# Minibinder design against a cytoplasmic protein from Corynebacterium mastitidis

Target sequence: MGIDHHRLYAETTELSESLPGAEVYSFTPGWEAARVCGKWFMLTTVLKEERIVILKAAPEDAMALRQMYREITTGYHMNKRHWITVRAGGGMSAELLRELVTDSYRAVLGTIPRSRRPLGWERYLA

Starting binder sequence: SKERARLTLEGILAAMSGYPEGLEILRKVIAELKAAGKHKEAAKLQAILEPLEVQVADDQADERRN

The two are predicted to dock like this:
């Protein structure tokens, strides 16, 4: 039931690219990010030959997730209160991963003025 | 160059972590690339300044609340 390294990358990037106004791109060699209205909600890189995905989460959720899942640690090179690092493993289902990516997008979208939000944003912030 | 690539990565990672010094490093690298005529490379770095500025600003706001 847990996601493997290849599926972690593919599922994360495909979902991120599908979200309204979102774009996945390489911002420096070895690193990719998803942005919406100039703000990042997902970053991904290879660390010690392991694919990692870095996502935004509310501080209380980030803390709880790190306690519940060995696959979740503090955000690599990001603010440790608001960002988590997600790894493949038995506890990381594709469903949980999709929820975490979508929640990160929601968190960032909520910081964007209504008038600047991409078409279709209402589905995610209702 | 190897030195420029190292400095670029240092600047990016510092800005991602919320350090305004990372932005200063990147602005200097962008200026060097433009002076060297490497406009495509400069544009790539210029395009990531906005999300990095967001990370620095968010981190500073978070520290003021704590």
């Amino acid at each position: 039931m847990g996601i493997d390294h290849h599926r972690l990358y593919a599922e994360t990037t495909e979902l991120s690219e599908s979200l309204p106004g979102a774009e996945v791109y390489s911002f420096t060699p070895g690193w990719e990010a998803a942005r919406v209205c100039g703000k990042w909600f997902m970053l991904t890189t290879v660390l010690k030959e392991e694919r990692i995905v870095i996502l935004k989460a509310a501080p209380e959720d980030a803390m709880a997730l790190r306690q519940m899942y060995r696959e979740i640690t503090t955000g690599y090179h990001m603010n440790k209160r608001h960002w988590i690092t997600v790894r493949a493993g038995g506890g990381m289902s594709a469903e949980l991963l999709r929820e975490l990516v979508t929640d990160s997008y929601r968190a960032v979208l909520g910081t964007i003025p209504r008038s600047r939000r991409p078409l279709g944003w209402e589905r995610y912030l209702a | 160059s190897k030195e420029r690539a190292r400095l670029t990565l240092e600047g990016i990672l510092a800005a991602m972590s919320g350090y305004p010094e990372g932005l200063e490093i990147l602005r200097k690298v962008i200026a060097e690339l433009k002076a060297a005529g490497k406009h495509k490379e400069a544009a790539k770095l210029q395009a990531i300044l906005e999300p990095l500025e967001v990370q620095v600003a968010d981190d500073q706001a978070d520290e003021r609340r704590n």

All structures and binding outcomes here are predicted by a computer model, and none has been measured.

## The Gly38 loop and the aromatic patch

The first mutant carries Glu50Asn, in the binder's helix 3, where the glutamate only grazes the target's Cys37 and Gly38. It ranks far worse than the template (the best design so far, here the starting binder). The model finds no reliable pose, which such a faint contact does not explain. Asparagine may suit the helix less well, or the lost charge may matter.

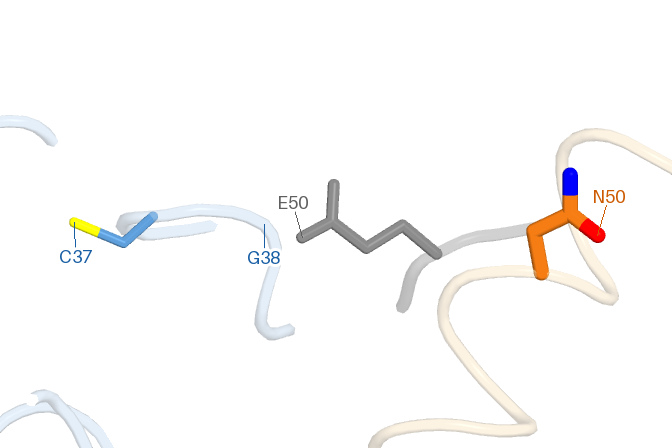
Glu50Asn near the target's Cys37 and Gly38, with the old side chain in gray, the new one in orange and target residues in blue. The close-ups each come from a single predicted structure, whose polar contacts are dashed; only those that persist from model to model count as bonds in the text.

Met16Ala shortens a helix 1 side chain that rests against the target's Phe27, Trp31, His77 and Met78. The substitution is predicted to be highly damaging, and the binder cannot be placed with confidence. A methyl group probably leaves this largely nonpolar patch unfilled.

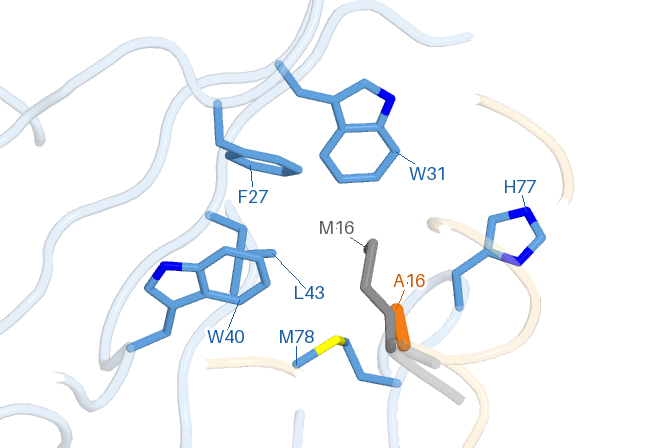
Met16Ala, laid onto the template's pose, among the target's Phe27, Trp31, Trp40, Leu43, His77 and Met78.

Pro51Ser replaces a helix 3 proline that lies against the target's Trp40. It is predicted to be tolerated, with about the same rank, and the template stays. Serine also touches Trp40, and other contacts are both gained and lost, so the proline ring seems dispensable.

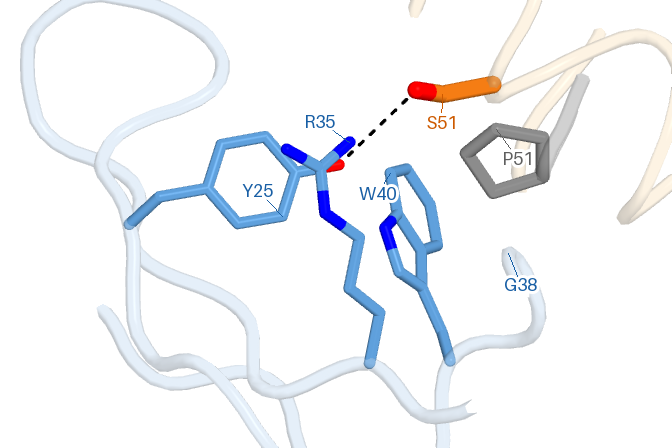
Pro51Ser with the target's Tyr25, Arg35, Gly38 and Trp40.

## The Asn79 loop and the Trp31 side of the patch

Asp59Thr changes a helix 3 residue that hydrogen-bonds to the target's Asn79. This is computed to be strongly favorable, and the mutant becomes the template. Threonine packs against Asn79 in place of the hydrogen bond. Nearby contacts rearrange: the binder's Met16 now reaches the target's Trp40, while its Leu13 leaves the target's Trp31. A small neutral side chain may be easier to bury here than a carboxylate.

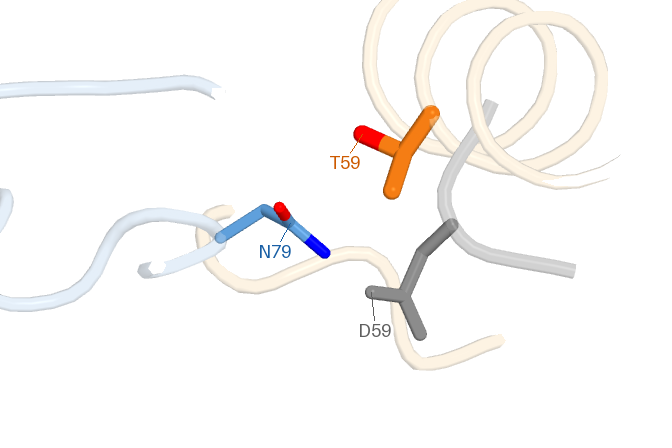
Asp59Thr beside the target's Asn79.

In helix 1, Leu13Tyr enlarges a residue that now touches only the target's His77. It is expected to help and is carried forward. Tyrosine keeps His77 and regains the target's Trp31, probably because its ring can span the gap between them.

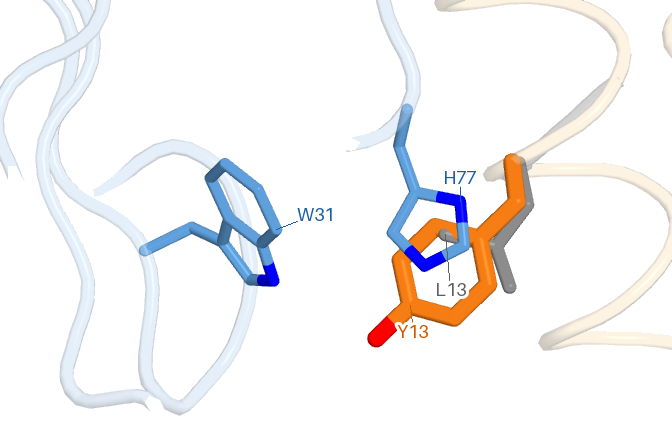
Leu13Tyr with the target's Trp31 and His77.

Met16Ser puts a small polar group where methionine contacts the target's Phe27, Trp31, Trp40, His77 and Met78. The mutant ranks far worse and has no dependable pose. As with alanine, the loss of nonpolar bulk is the likely cause.

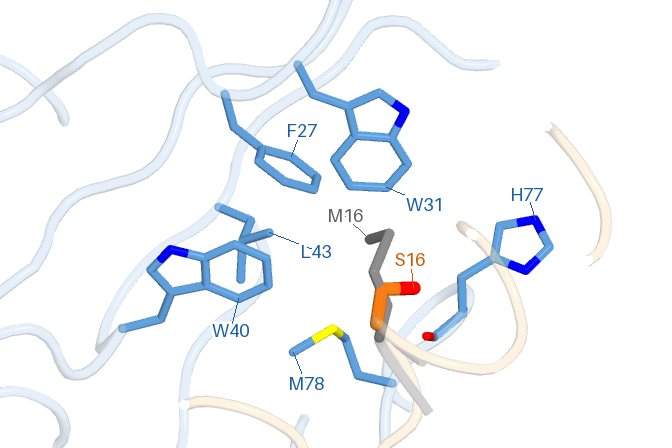
Met16Ser, laid onto the template's pose, among the target's Phe27, Trp31, Trp40, Leu43, His77 and Met78.

## Helix 3 along the lysines and Trp40

Asp58Met removes a carboxylate that forms salt bridges with the target's Lys39 and Lys56. It is predicted to be very harmful. Methionine lies against the target's Gly38 and Lys39, and the binder shifts, pulling its Tyr13 off the target's Trp31 and His77. The charge pairing probably helps hold the binder in register.

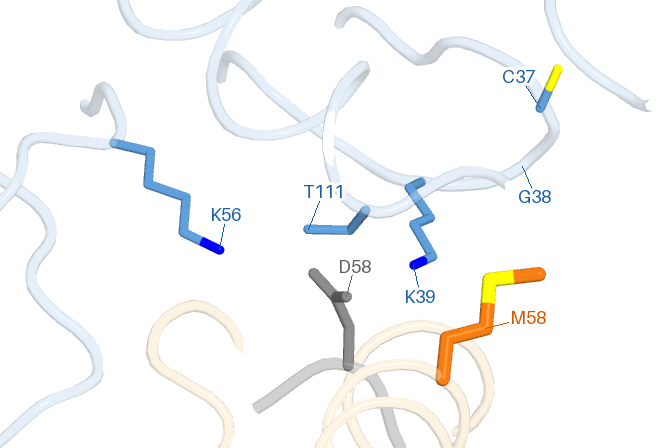
Asp58Met with the target's Cys37, Gly38, Lys39, Lys56 and Thr111.

Leu52Tyr alters a helix 3 residue that sits against the target's Phe27 and Trp40. The substitution is computed to be strongly unfavorable, and no convincing complex emerges. The space here may be too tight for a rigid ring and its hydroxyl.

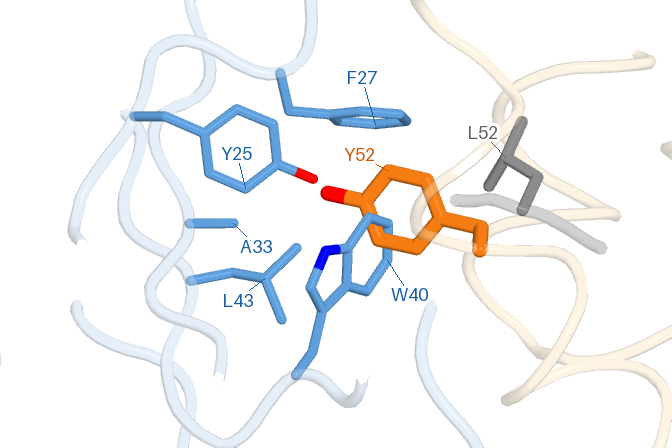
Leu52Tyr, laid onto the template's pose, with the target's Tyr25, Phe27, Ala33, Trp40 and Leu43.

Near the end of helix 3, Asp62Asn neutralizes a residue that pairs with the target's Lys56 and touches its His82. This is expected to hurt. Asparagine keeps the His82 contact but loses the salt bridge, and since the side chains are similar in shape, the missing charge is the likely reason.

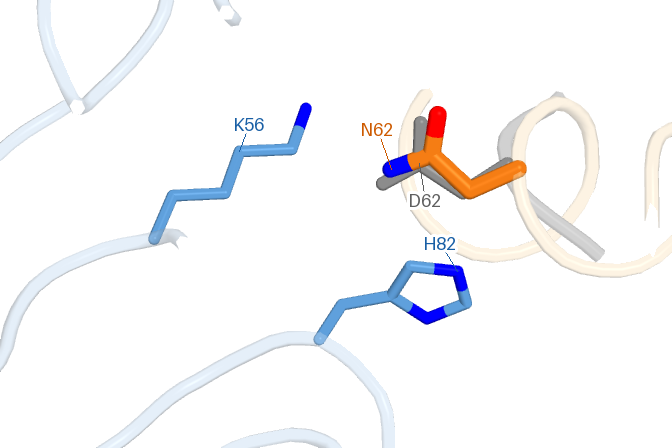
Asp62Asn with the target's Lys56 and His82.

## Around the His77 to His82 loop and Lys39

Ser17Phe replaces a helix 1 serine whose backbone and side chain both hydrogen-bond to the backbone of the target's His77. The mutant ranks worse. The bond between backbones survives and the ring lies on the target's His77 and Met78, but the binder's Met16 loses touch with His77. The added bulk may crowd the loop.

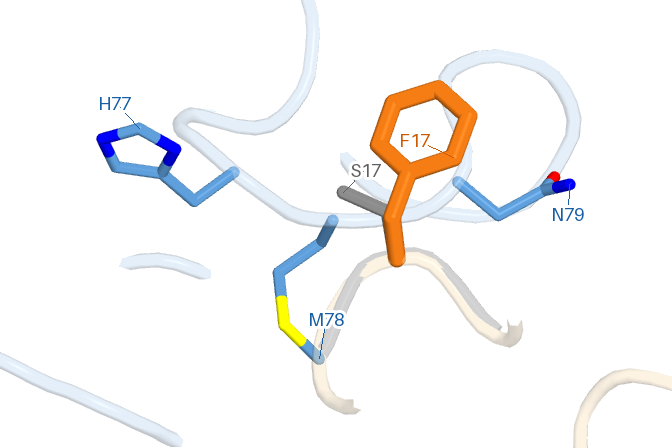
Ser17Phe with the target's His77, Met78 and Asn79.

Gln55Ile changes a helix 3 residue that leans on the target's Trp40. It is predicted to be severely damaging. Isoleucine touches the target's Trp40 and Trp83, but the binder moves, and its Met16 leaves the target's Phe27, Trp31 and His77. A branched side chain may not fit where the slender, flexible glutamine does.

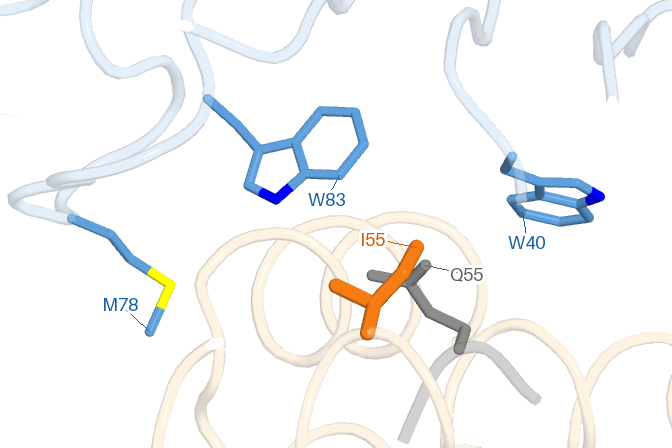
Gln55Ile with the target's Trp40, Met78 and Trp83.

Glu63Lys reverses the charge of a residue near the binder's C-terminus that hydrogen-bonds to the target's Asn79 and forms a salt bridge with its Arg81. It is predicted to be harmless but no improvement, so the template keeps glutamate. Lysine only brushes Asn79, which suggests that these peripheral, probably solvent-exposed interactions contribute little.

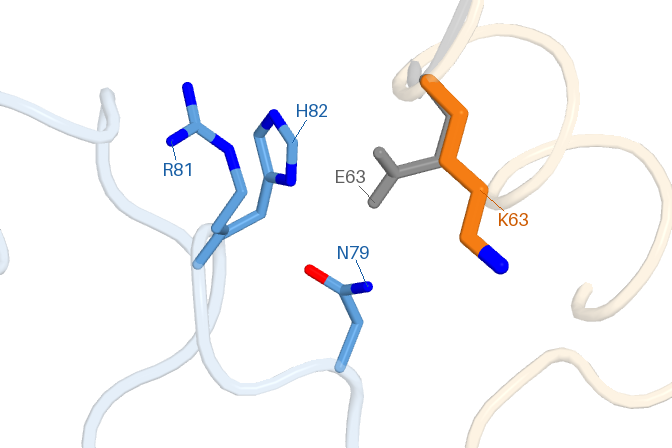
Glu63Lys with the target's Asn79, Arg81 and His82.

Val54Ala trims a helix 3 side chain that rests on the target's Lys39. It is expected to hurt a great deal. Alanine still touches Lys39, while contacts reshuffle elsewhere, with the binder's Met16 losing the target's Trp40. These changes do not clearly account for so large a drop, though valine's bulk may help seat the helix.

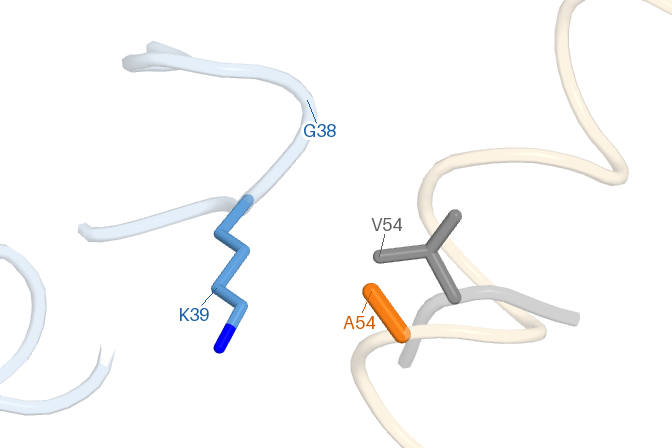
Val54Ala with the target's Gly38 and Lys39.

Ser17Ala removes the hydroxyl that hydrogen-bonds to the backbone of the target's His77. The mutant ranks about the same, and serine is retained. The bond between backbones persists, so the hydroxyl appears optional. Phenylalanine's poorer result therefore more likely reflects its size.

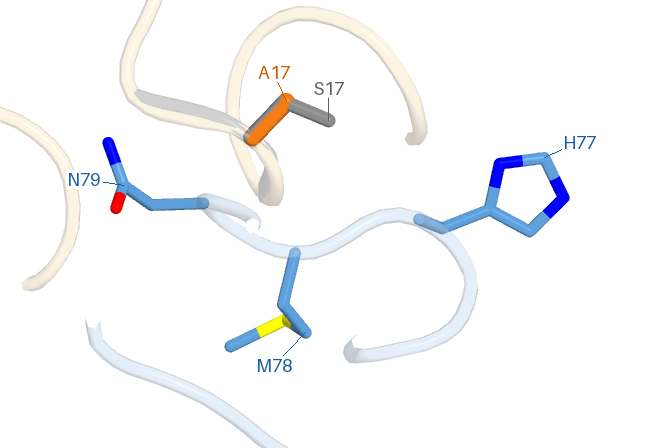
Ser17Ala with the target's His77, Met78 and Asn79.

## The surface around Phe27

Pro51Asp puts a charge where the binder's proline now contacts the target's Phe27 and Trp40. It is predicted to be advantageous, and the mutant becomes the template. Aspartate gives up Trp40 but touches the target's Tyr25 and Phe27, hydrogen-bonds to Tyr25 and forms a salt bridge with the target's Arg35. Serine made no difference here in an earlier template, so these polar contacts probably matter more than removing proline.

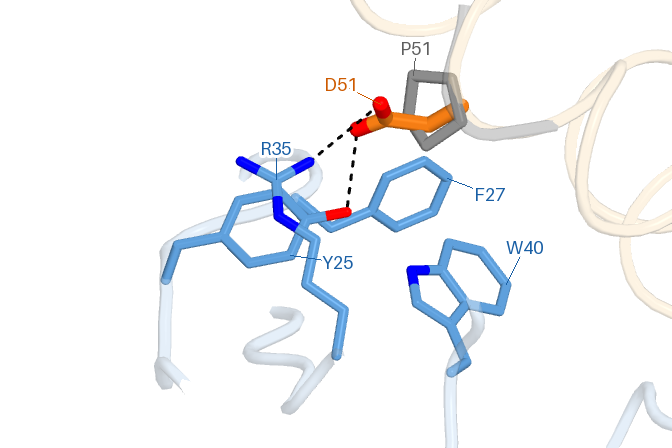
Pro51Asp with the target's Tyr25, Phe27, Arg35 and Trp40.

Met16Leu exchanges one nonpolar side chain for another against the target's Phe27, Trp31, Trp40, His77 and Met78. It is computed to be unfavorable, and methionine stays. Leucine touches the same residues, so the contacts alone do not explain the result. Methionine's flexible, sulfur-containing chain may fit the surrounding rings better.

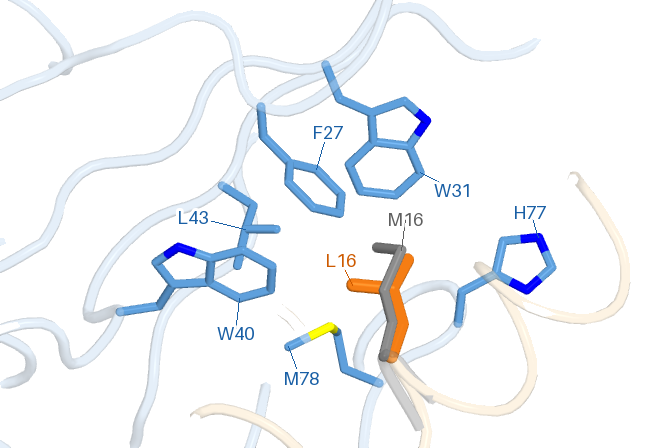
Met16Leu among the target's Phe27, Trp31, Trp40, Leu43, His77 and Met78.

## The whole interface

The best design carries Leu13Tyr, Pro51Asp and Asp59Thr. It ranks far better than the starting binder, and its interface is predicted with confidence.

Final sequence: SKERARLTLEGIYAAMSGYPEGLEILRKVIAELKAAGKHKEAAKLQAILEDLEVQVADTQADERRN

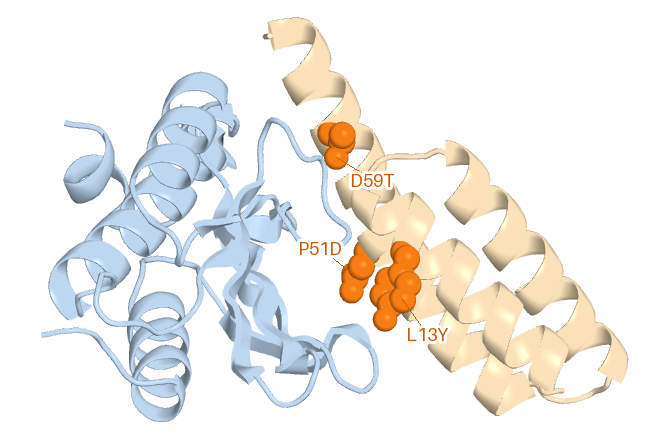
The final complex, with the target in pale blue, the binder in pale orange and the side chains that differ from the start as orange spheres.

The predictions favor a binder that covers the target's Phe27, Trp31, Trp40, His77 and Met78 with closely fitting side chains. On the binder, this means methionine at 16, tyrosine at 13 and leucine at 52, flanked by Val54 and Gln55. Position 17 does best with a small residue, serine or alanine, whose backbone bonds to the target's His77.

Along helix 3, the model prefers aspartate at 51 for the target's Tyr25 and Arg35, at 58 for its Lys39 and Lys56, and at 62 for Lys56. Position 59, facing the target's Asn79, does much better with neutral threonine than with aspartate, while position 63 tolerates a charge reversal.

The predictions argue against shrinking the binder's Met16 or Val54, placing large rings at 17 or 52, using leucine at 16 or isoleucine at 55, and removing the charge at 58 or 62. Glu50 is also best left in place, although it makes little direct contact with the target.